The target was a stress-response A/B barrel domain-containing protein from the fungal group leotiomyceta, and the sequence used may represent a single domain of it. The binding site spanned a helical surface, a neighbouring strand and adjoining loops.

Target sequence: MTVTHIVLFAFKKDAQPSDVKDACVQMLALKDNCLHPTSGKPYIVSSQGGLNNSPEGMSDGHEHGFVVEFASVEDRDYYVHKDPSHTKFKDMVIPLVTGVKVVDFEAGVF

Starting 92-residue minibinder: NDQDEEDQRHAIFAFKMYANWVRSLLADPDGDTEEADAALRKMLKYLNDLKRLYKKQGGRNRRLKRTIRRFKREYRELKAANRALKRRRALQ

In silico complex, binder last:
């Protein structure tokens, strides 16, 4: 069963625009950089993201959103807990943000 | 002011993120205790940032004071847990 992983970032007001852009680029690059521990191959099925353009004013400062797809709960758990590329990315992004919201789900499971 | 409020939010967020990172490493049988030490150092850095902000605010922010006390306890507990794990692995 595939897992959808949604991540919203609230970047610091004083973060440099180039640092924000670099963080977003590196978030997307995880699809290529995160390798399965057994196969040595990329295991993220898809990843996309962008700047919030919703007119509703309901983002609570989380202006950059990403949607990542995993083929399984096991791949998602490896990504979250073990993957060294993801770990390096987390360490790079934490200095830039005041909040992160994460929601994971399997389609149709409520 | 706005910058101090943002710095406070950031330091609280960052402390929590590194604390969760340490917990993940401690729960993993193969978790790297040197990586946990590095994350603990980050927790301490942000805790110290909060202490400086508390003093800058004149020592009057009761909510921030309570947060600092809670974070101090959490830091000490996780540091002790990592030290205990190092001992157990050295005996194997």
């Amino acid at each position: 069963m595939t897992v959808t992983h949604i991540v919203l970032f609230a970047f610091k007001k004083d973060a440099q625009p180039s640092d924000v852009k670099d963080a977003c680029v590196q978030m997307l690059a995880l699809k290529d950089n995160c390798l399965h521990p057994t196969s040595g191959k990329p295991y993220i099925v898809s990843s996309q993201g962008g700047l919030n353009n919703s007119p509703e004013g309901m983002s609570d400062g989380h202006e950059h959103g990403f949607v990542v797809e995993f083929a399984s709960v096991e791949d998602r758990d490896y990504y979250v807990h073990k993957d060294p590329s993801h770990t390096k990315f987390k360490d790079m992004v934490i200095p830039l943000v005041t909040g992160v919201k994460v929601v994971d789900f399997e389609a149709g499971v409520f | 002011n706005d910058q101090d409020e943002e710095d406070q939010r950031h330091a609280i967020f960052a402390f929590k993120m590194y604390a969760n990172w340490v917990r993940s490493l401690l729960a993993d049988p193969d978790g790297d205790t040197e990586e946990a030490d590095a994350a603990l150092r980050k927790m301490l850095k942000y805790l110290n940032d909060l202490k400086r902000l508390y003093k800058k605010q004149g020592g009057r922010n009761r909510r921030l004071k309570r947060t600092i006390r809670r974070f101090k306890r959490e830091y000490r507990e996780l540091k002790a847990a990592n030290r205990a794990l190092k001992r157990r692995r050295a005996l194997q």

All structures and binding changes described here were predicted by a computational model, not observed experimentally. The starting binder laid its first helix across the target, from loop residues K12–D14, past V97–V100 and the helical stretch T87–P95, to H81 and K82. Each variant was made from the current lead, initially this starting design, and ranked against it.

## Variant 1: H10F

Binder H10, in the first helix, rested against target K12 and P95 and hydrogen-bonded to the backbone of I94 and P95. Relative to the current lead, H10F was predicted to bind far worse, and it was dropped. The variant could not be placed reliably on the target, so its contacts were unknown. The larger, nonpolar ring may not have fitted so near the target backbone.

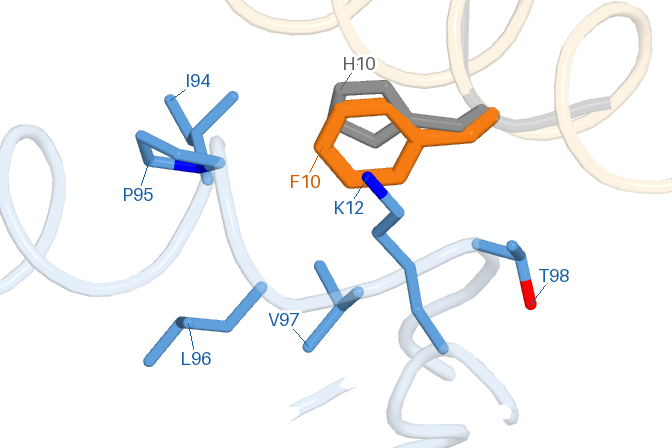
H10F laid onto the earlier design's pose, with the old side chain gray, the new one orange and target residues, including K12, I94 and P95, blue. Dashes in these pictures mark polar contacts in a single prediction; the text follows the consensus of the predictions, so the two can differ.

## Variant 2: W21R

Further along the helix, binder W21 lay against target T87, K90, D91 and I94. W21R was modelled as binding more tightly and became the current lead. R21 formed a salt bridge with target D91, while binder Q3 lost its hydrogen bond to target D14. Pairing with the acid probably suited this largely polar patch better than covering it with an aromatic ring.

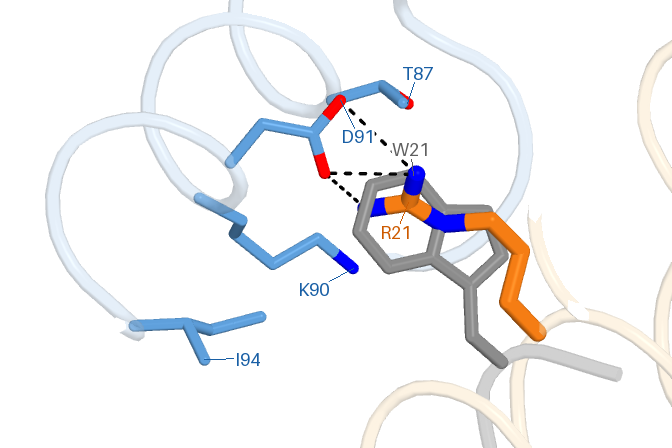
W21R with target T87, K90, D91 and I94.

## Variant 3: R9Q

Binder R9, in the first helix, only grazed target T98. For R9Q, the prediction was essentially no change in binding, and arginine was retained. Q9 sat more closely against T98, but this contact apparently added little.

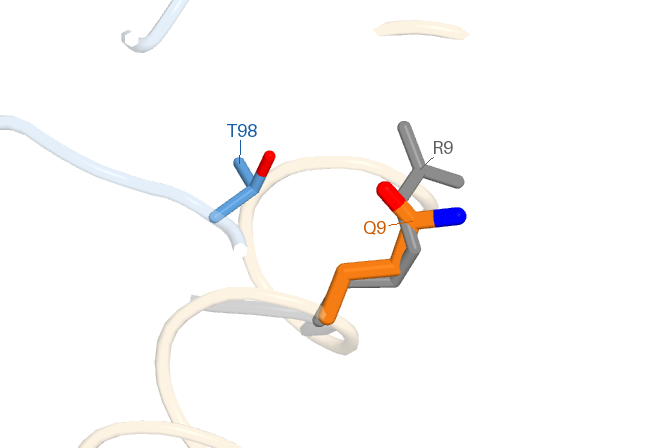
R9Q beside target T98.

## Variant 4: H10Y

In the current lead, binder H10 contacted target K12 and P95 and hydrogen-bonded to the I94 backbone. Here H10Y sharply lowered predicted binding and was discarded. Y10 touched K12, I94 and P95 without the backbone bond. Binder F13 gained contact with target I94, and binder Y18 lost its hydrogen bond to target D91. As with phenylalanine, an oversized ring may have disturbed the fit.

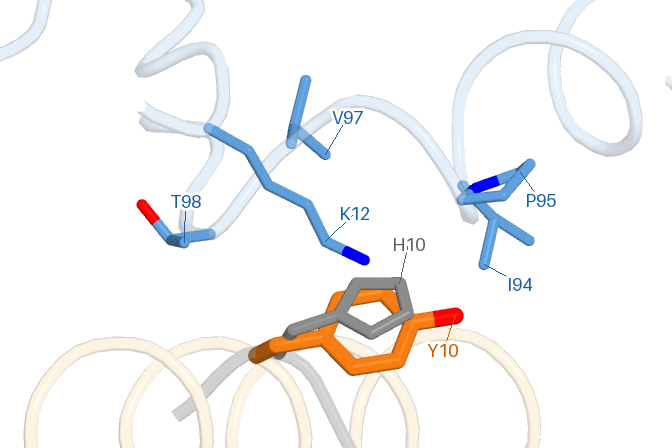
H10Y with target K12, I94, P95, V97 and T98.

## Variant 5: R21S

Serine replaced binder R21, the salt-bridge partner of target D91. Compared with the current lead, R21S was expected to bind worse, so R21 stayed. S21 hydrogen-bonded to target K90, and binder Q3 regained its bond to target D14. These bonds probably could not make up for the missing charge pair.

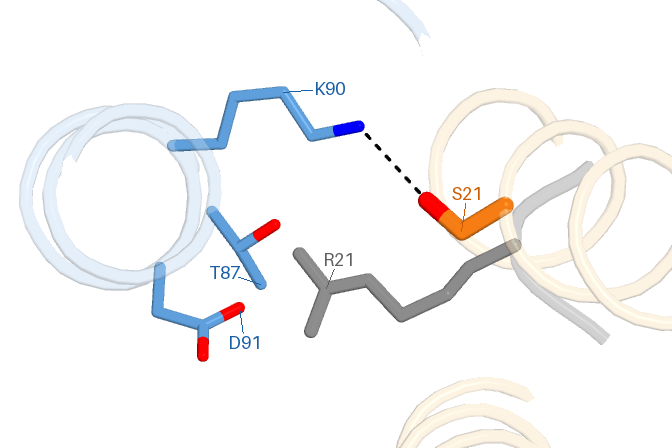
R21S with target T87, K90 and D91.

## Variant 6: A14F

Binder A14, in the first helix, made only glancing contact with target I94. A14F was computed to bind far more loosely than the current lead and was not kept. No dependable bound arrangement emerged, so contacts could not explain the result, although a phenyl ring may have needed more room than was available.

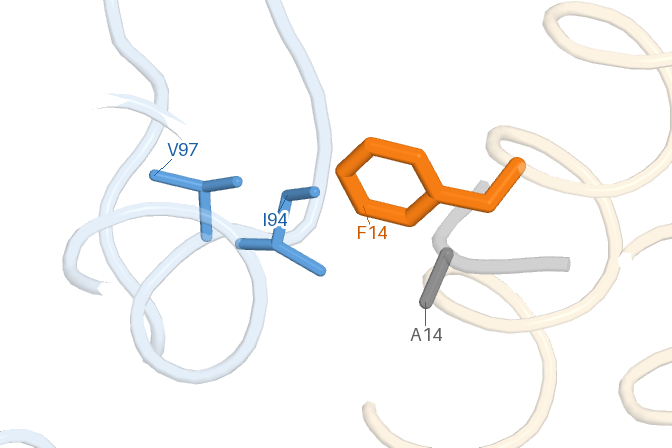
A14F near target I94 and V97.

## Variant 7: R21M

Binder R21, paired with target D91, was changed to methionine. The prediction for R21M was weaker binding, and the lead stood. M21 merely brushed target T87, D91 and I94, suggesting that a long, flexible side chain was insufficient without the positive charge.

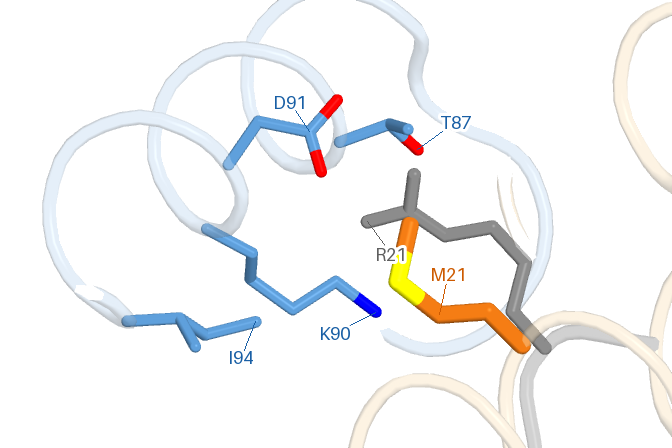
R21M with target T87, K90, D91 and I94.

## Variant 8: Y18W

Binder Y18, in the first helix, hydrogen-bonded to target D91 and leaned on I94. Here Y18W lowered modelled binding and was set aside. W18 touched both residues but made no hydrogen bond, and the backbone bond from binder H10 moved from target I94 to V97. Either the loss of the hydroxyl or the added bulk could have been responsible.

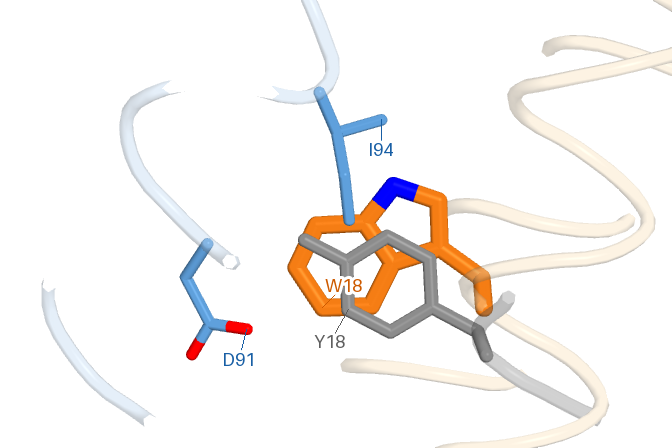
Y18W with target D91 and I94.

## Variant 9: E6D

Early in the helix, binder E6 contacted target K12, K13 and T98, hydrogen-bonded to the K13 backbone and lay near the similarly charged D14. Relative to the current lead, E6D was predicted to bind about equally well, and E6 was kept. D6 preserved the K13 interactions and remained near D14, but no longer reached K12 or T98. Binder Q3 gained a hydrogen bond to target D14, while binder D7 formed a salt bridge with target K12 and also approached the negative D14. Gains and losses plausibly cancelled.

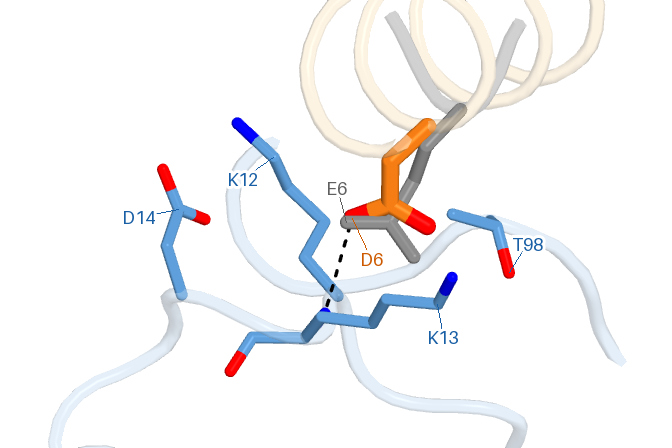
E6D with target K12, K13, D14 and T98.

## Variant 10: R21Q

Glutamine was substituted for binder R21, which bridged to target D91. R21Q was modelled as a looser binder than the current lead and was not adopted. Q21 only skimmed target T87 and K90. Together with the serine and methionine variants, this pointed to charge as the source of arginine's advantage.

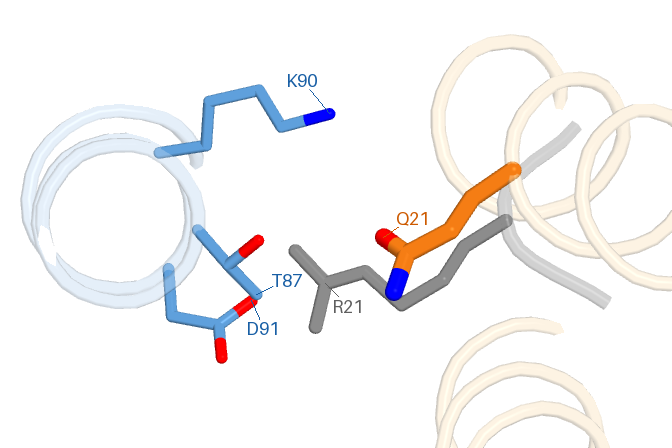
R21Q with target T87, K90 and D91.

## Variant 11: F13Y

Binder F13, in the first helix, covered target V97 and strand residues T98, G99 and V100. For F13Y, the expected result was about the same binding, and the lead was unchanged. Y13 kept all of these contacts except T98, while binder H10 gained packing against target I94 and a hydrogen bond to the V97 backbone. The extra hydroxyl found no evident partner.

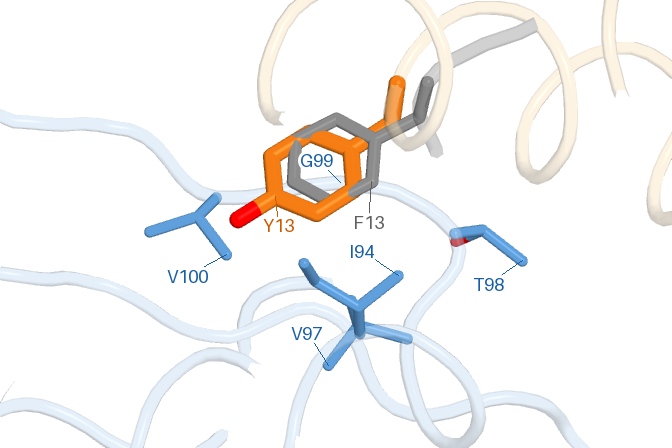
F13Y with target I94 and V97–V100.

## Variant 12: F13A

Binder F13, lying over target V97–V100, was shortened to alanine. Here F13A raised predicted binding and joined W21R in the current lead. A13 scarcely reached target T98 and G99, but binder R9 settled against T98, binder M17 met target V100, and binder H10 bonded to the target V97 backbone. Binder E6 lost contact with target K12, and binder Y18 lost its bond to target D91. Removing the rigid ring may have let neighbouring side chains fit the strand better.

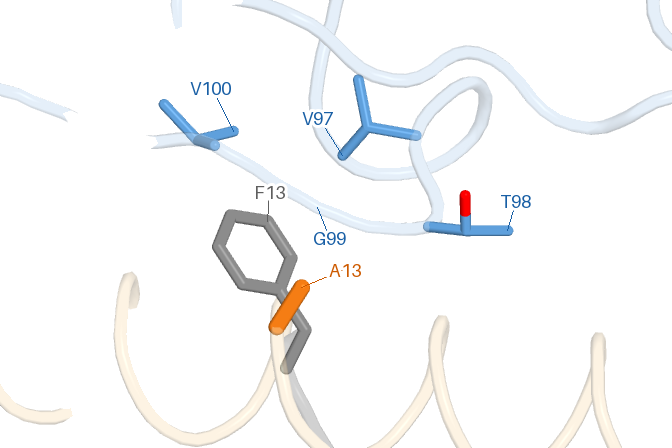
F13A with target V97, T98, G99 and V100.

## Variant 13: A13Q

Binder A13 made only slight contact with target T98 and G99. Against the current lead, A13Q was predicted to bind similarly, and alanine remained. Q13 lay along target T98–V100 and hydrogen-bonded to the V100 backbone, while binder H10 lost its bond to target V97. The position seemed to accommodate a flexible side chain more readily than a ring, without profiting from the added contacts.

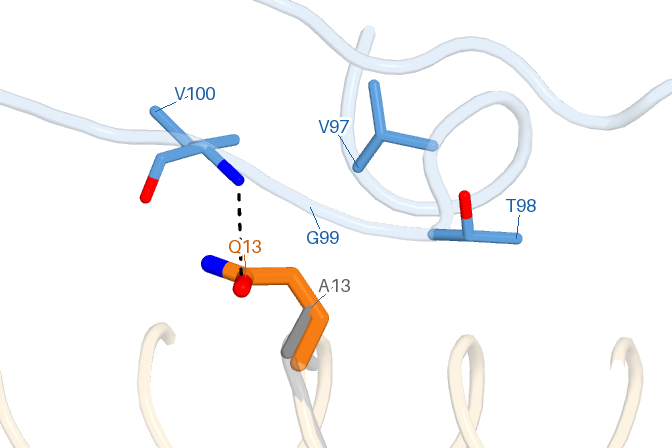
A13Q with target V97, T98, G99 and V100.

## Variant 14: N20F

Binder N20, in the first helix, had no consistent contact with the target. N20F was computed to bind more tightly and was carried forward with W21R and F13A. F20 packed against target V80 and H81, probably extending the interface by burying nonpolar surface that asparagine had left unused.

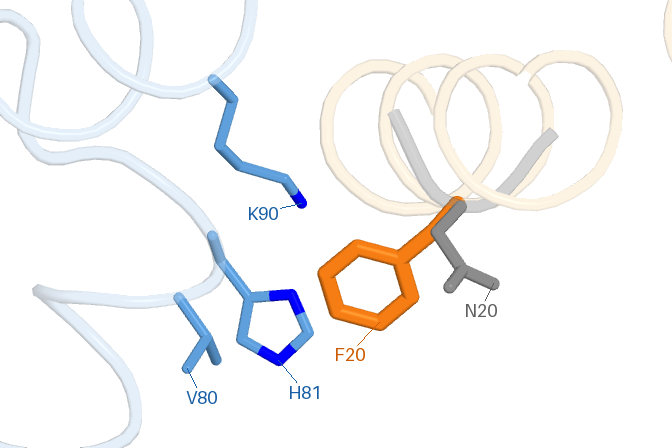
N20F with target V80, H81 and K90.

## Variant 15: F20D

Binder F20, resting on target V80 and H81, was changed to aspartate. The prediction for F20D was much weaker binding, and phenylalanine was retained. D20 formed a salt bridge with target K90, but the ring's contacts disappeared, as did the bridge from binder loop residue D28 to target K82. The new charge pair apparently fell well short of repaying those losses.

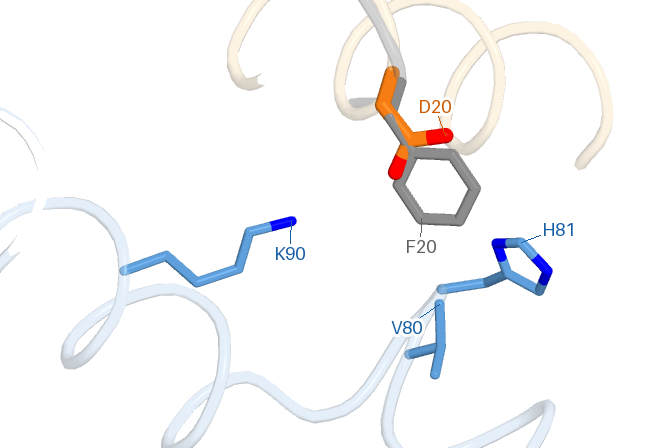
F20D with target V80, H81 and K90.

## Variant 16: H10A

Binder H10 now contacted target K12, I94 and P95 and hydrogen-bonded to the I94 backbone. Here H10A held predicted binding roughly steady, and H10 stayed. A10 touched target T98, while binder Y18 hydrogen-bonded to target D91 and binder R21 to the target T87 backbone. These bonds may have compensated. Although the lead had since changed, the result suggested that phenylalanine and tyrosine had suffered more from their bulk than from losing histidine's bonds.

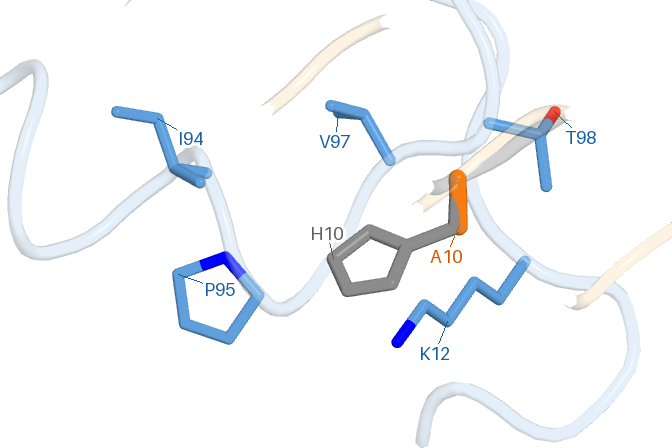
H10A with target K12, I94, P95, V97 and T98.

## Variant 17: L85H

Binder L85, in the third helix, made no sustained contact with the target. Relative to the current lead, L85H was expected to bind about the same and was not taken forward. H85 likewise stayed off the interface, which probably explained the neutral result.

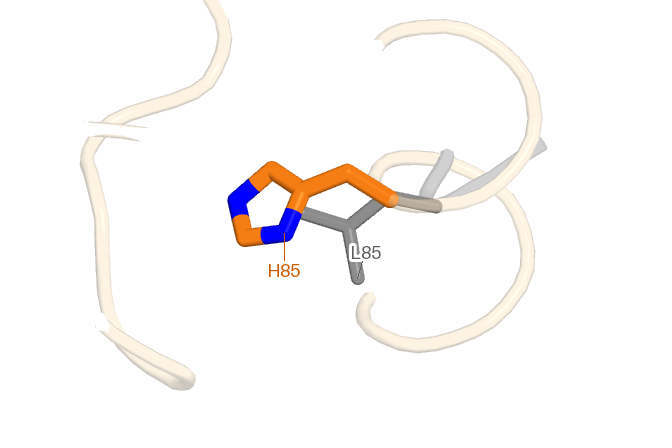
L85H, with no target residue near enough to be drawn.

## Final design and interface preferences

The best design overall combined F13A, N20F and W21R. It was predicted to bind far better than the starting design, and its interface was modelled with confidence.

Final sequence: NDQDEEDQRHAIAAFKMYAFRVRSLLADPDGDTEEADAALRKMLKYLNDLKRLYKKQGGRNRRLKRTIRRFKREYRELKAANRALKRRRALQ

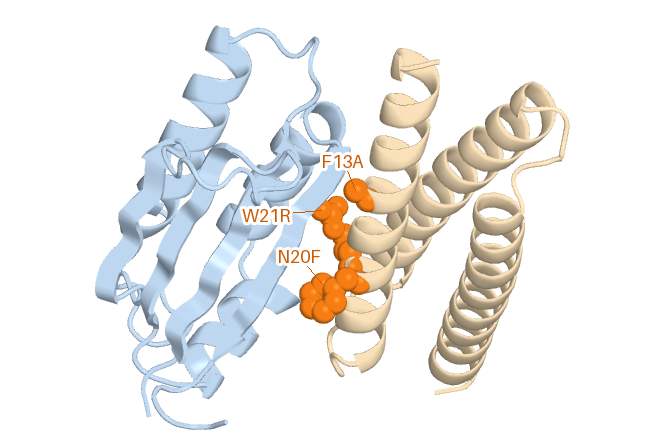
The whole final complex, with the target pale blue, the binder pale orange and side chains that differ from the start shown as orange spheres.

The predictions favored an interface carried by the binder's first helix, with phenylalanine at position 20 against target V80 and H81, and a positive arginine at 21 paired with target D91. Opposite the target strand, position 13 did best with a small or flexible side chain, alanine or glutamine. Around target I94, the preferred binder residues were histidine or alanine at 10, alanine at 14 and tyrosine at 18, while either acidic residue at 6 could bond to the target K13 backbone. Further contacts, whose importance was untested, joined binder M17 to target K90, I94 and V100, binder S24 to target H81, and binder D28 to target K82.

The predictions argued most strongly against phenylalanine or tyrosine at binder position 10, phenylalanine at 14 and aspartate at 20. They also disfavored aromatic rings at 13, tryptophan at 18 and every uncharged residue tried at 21.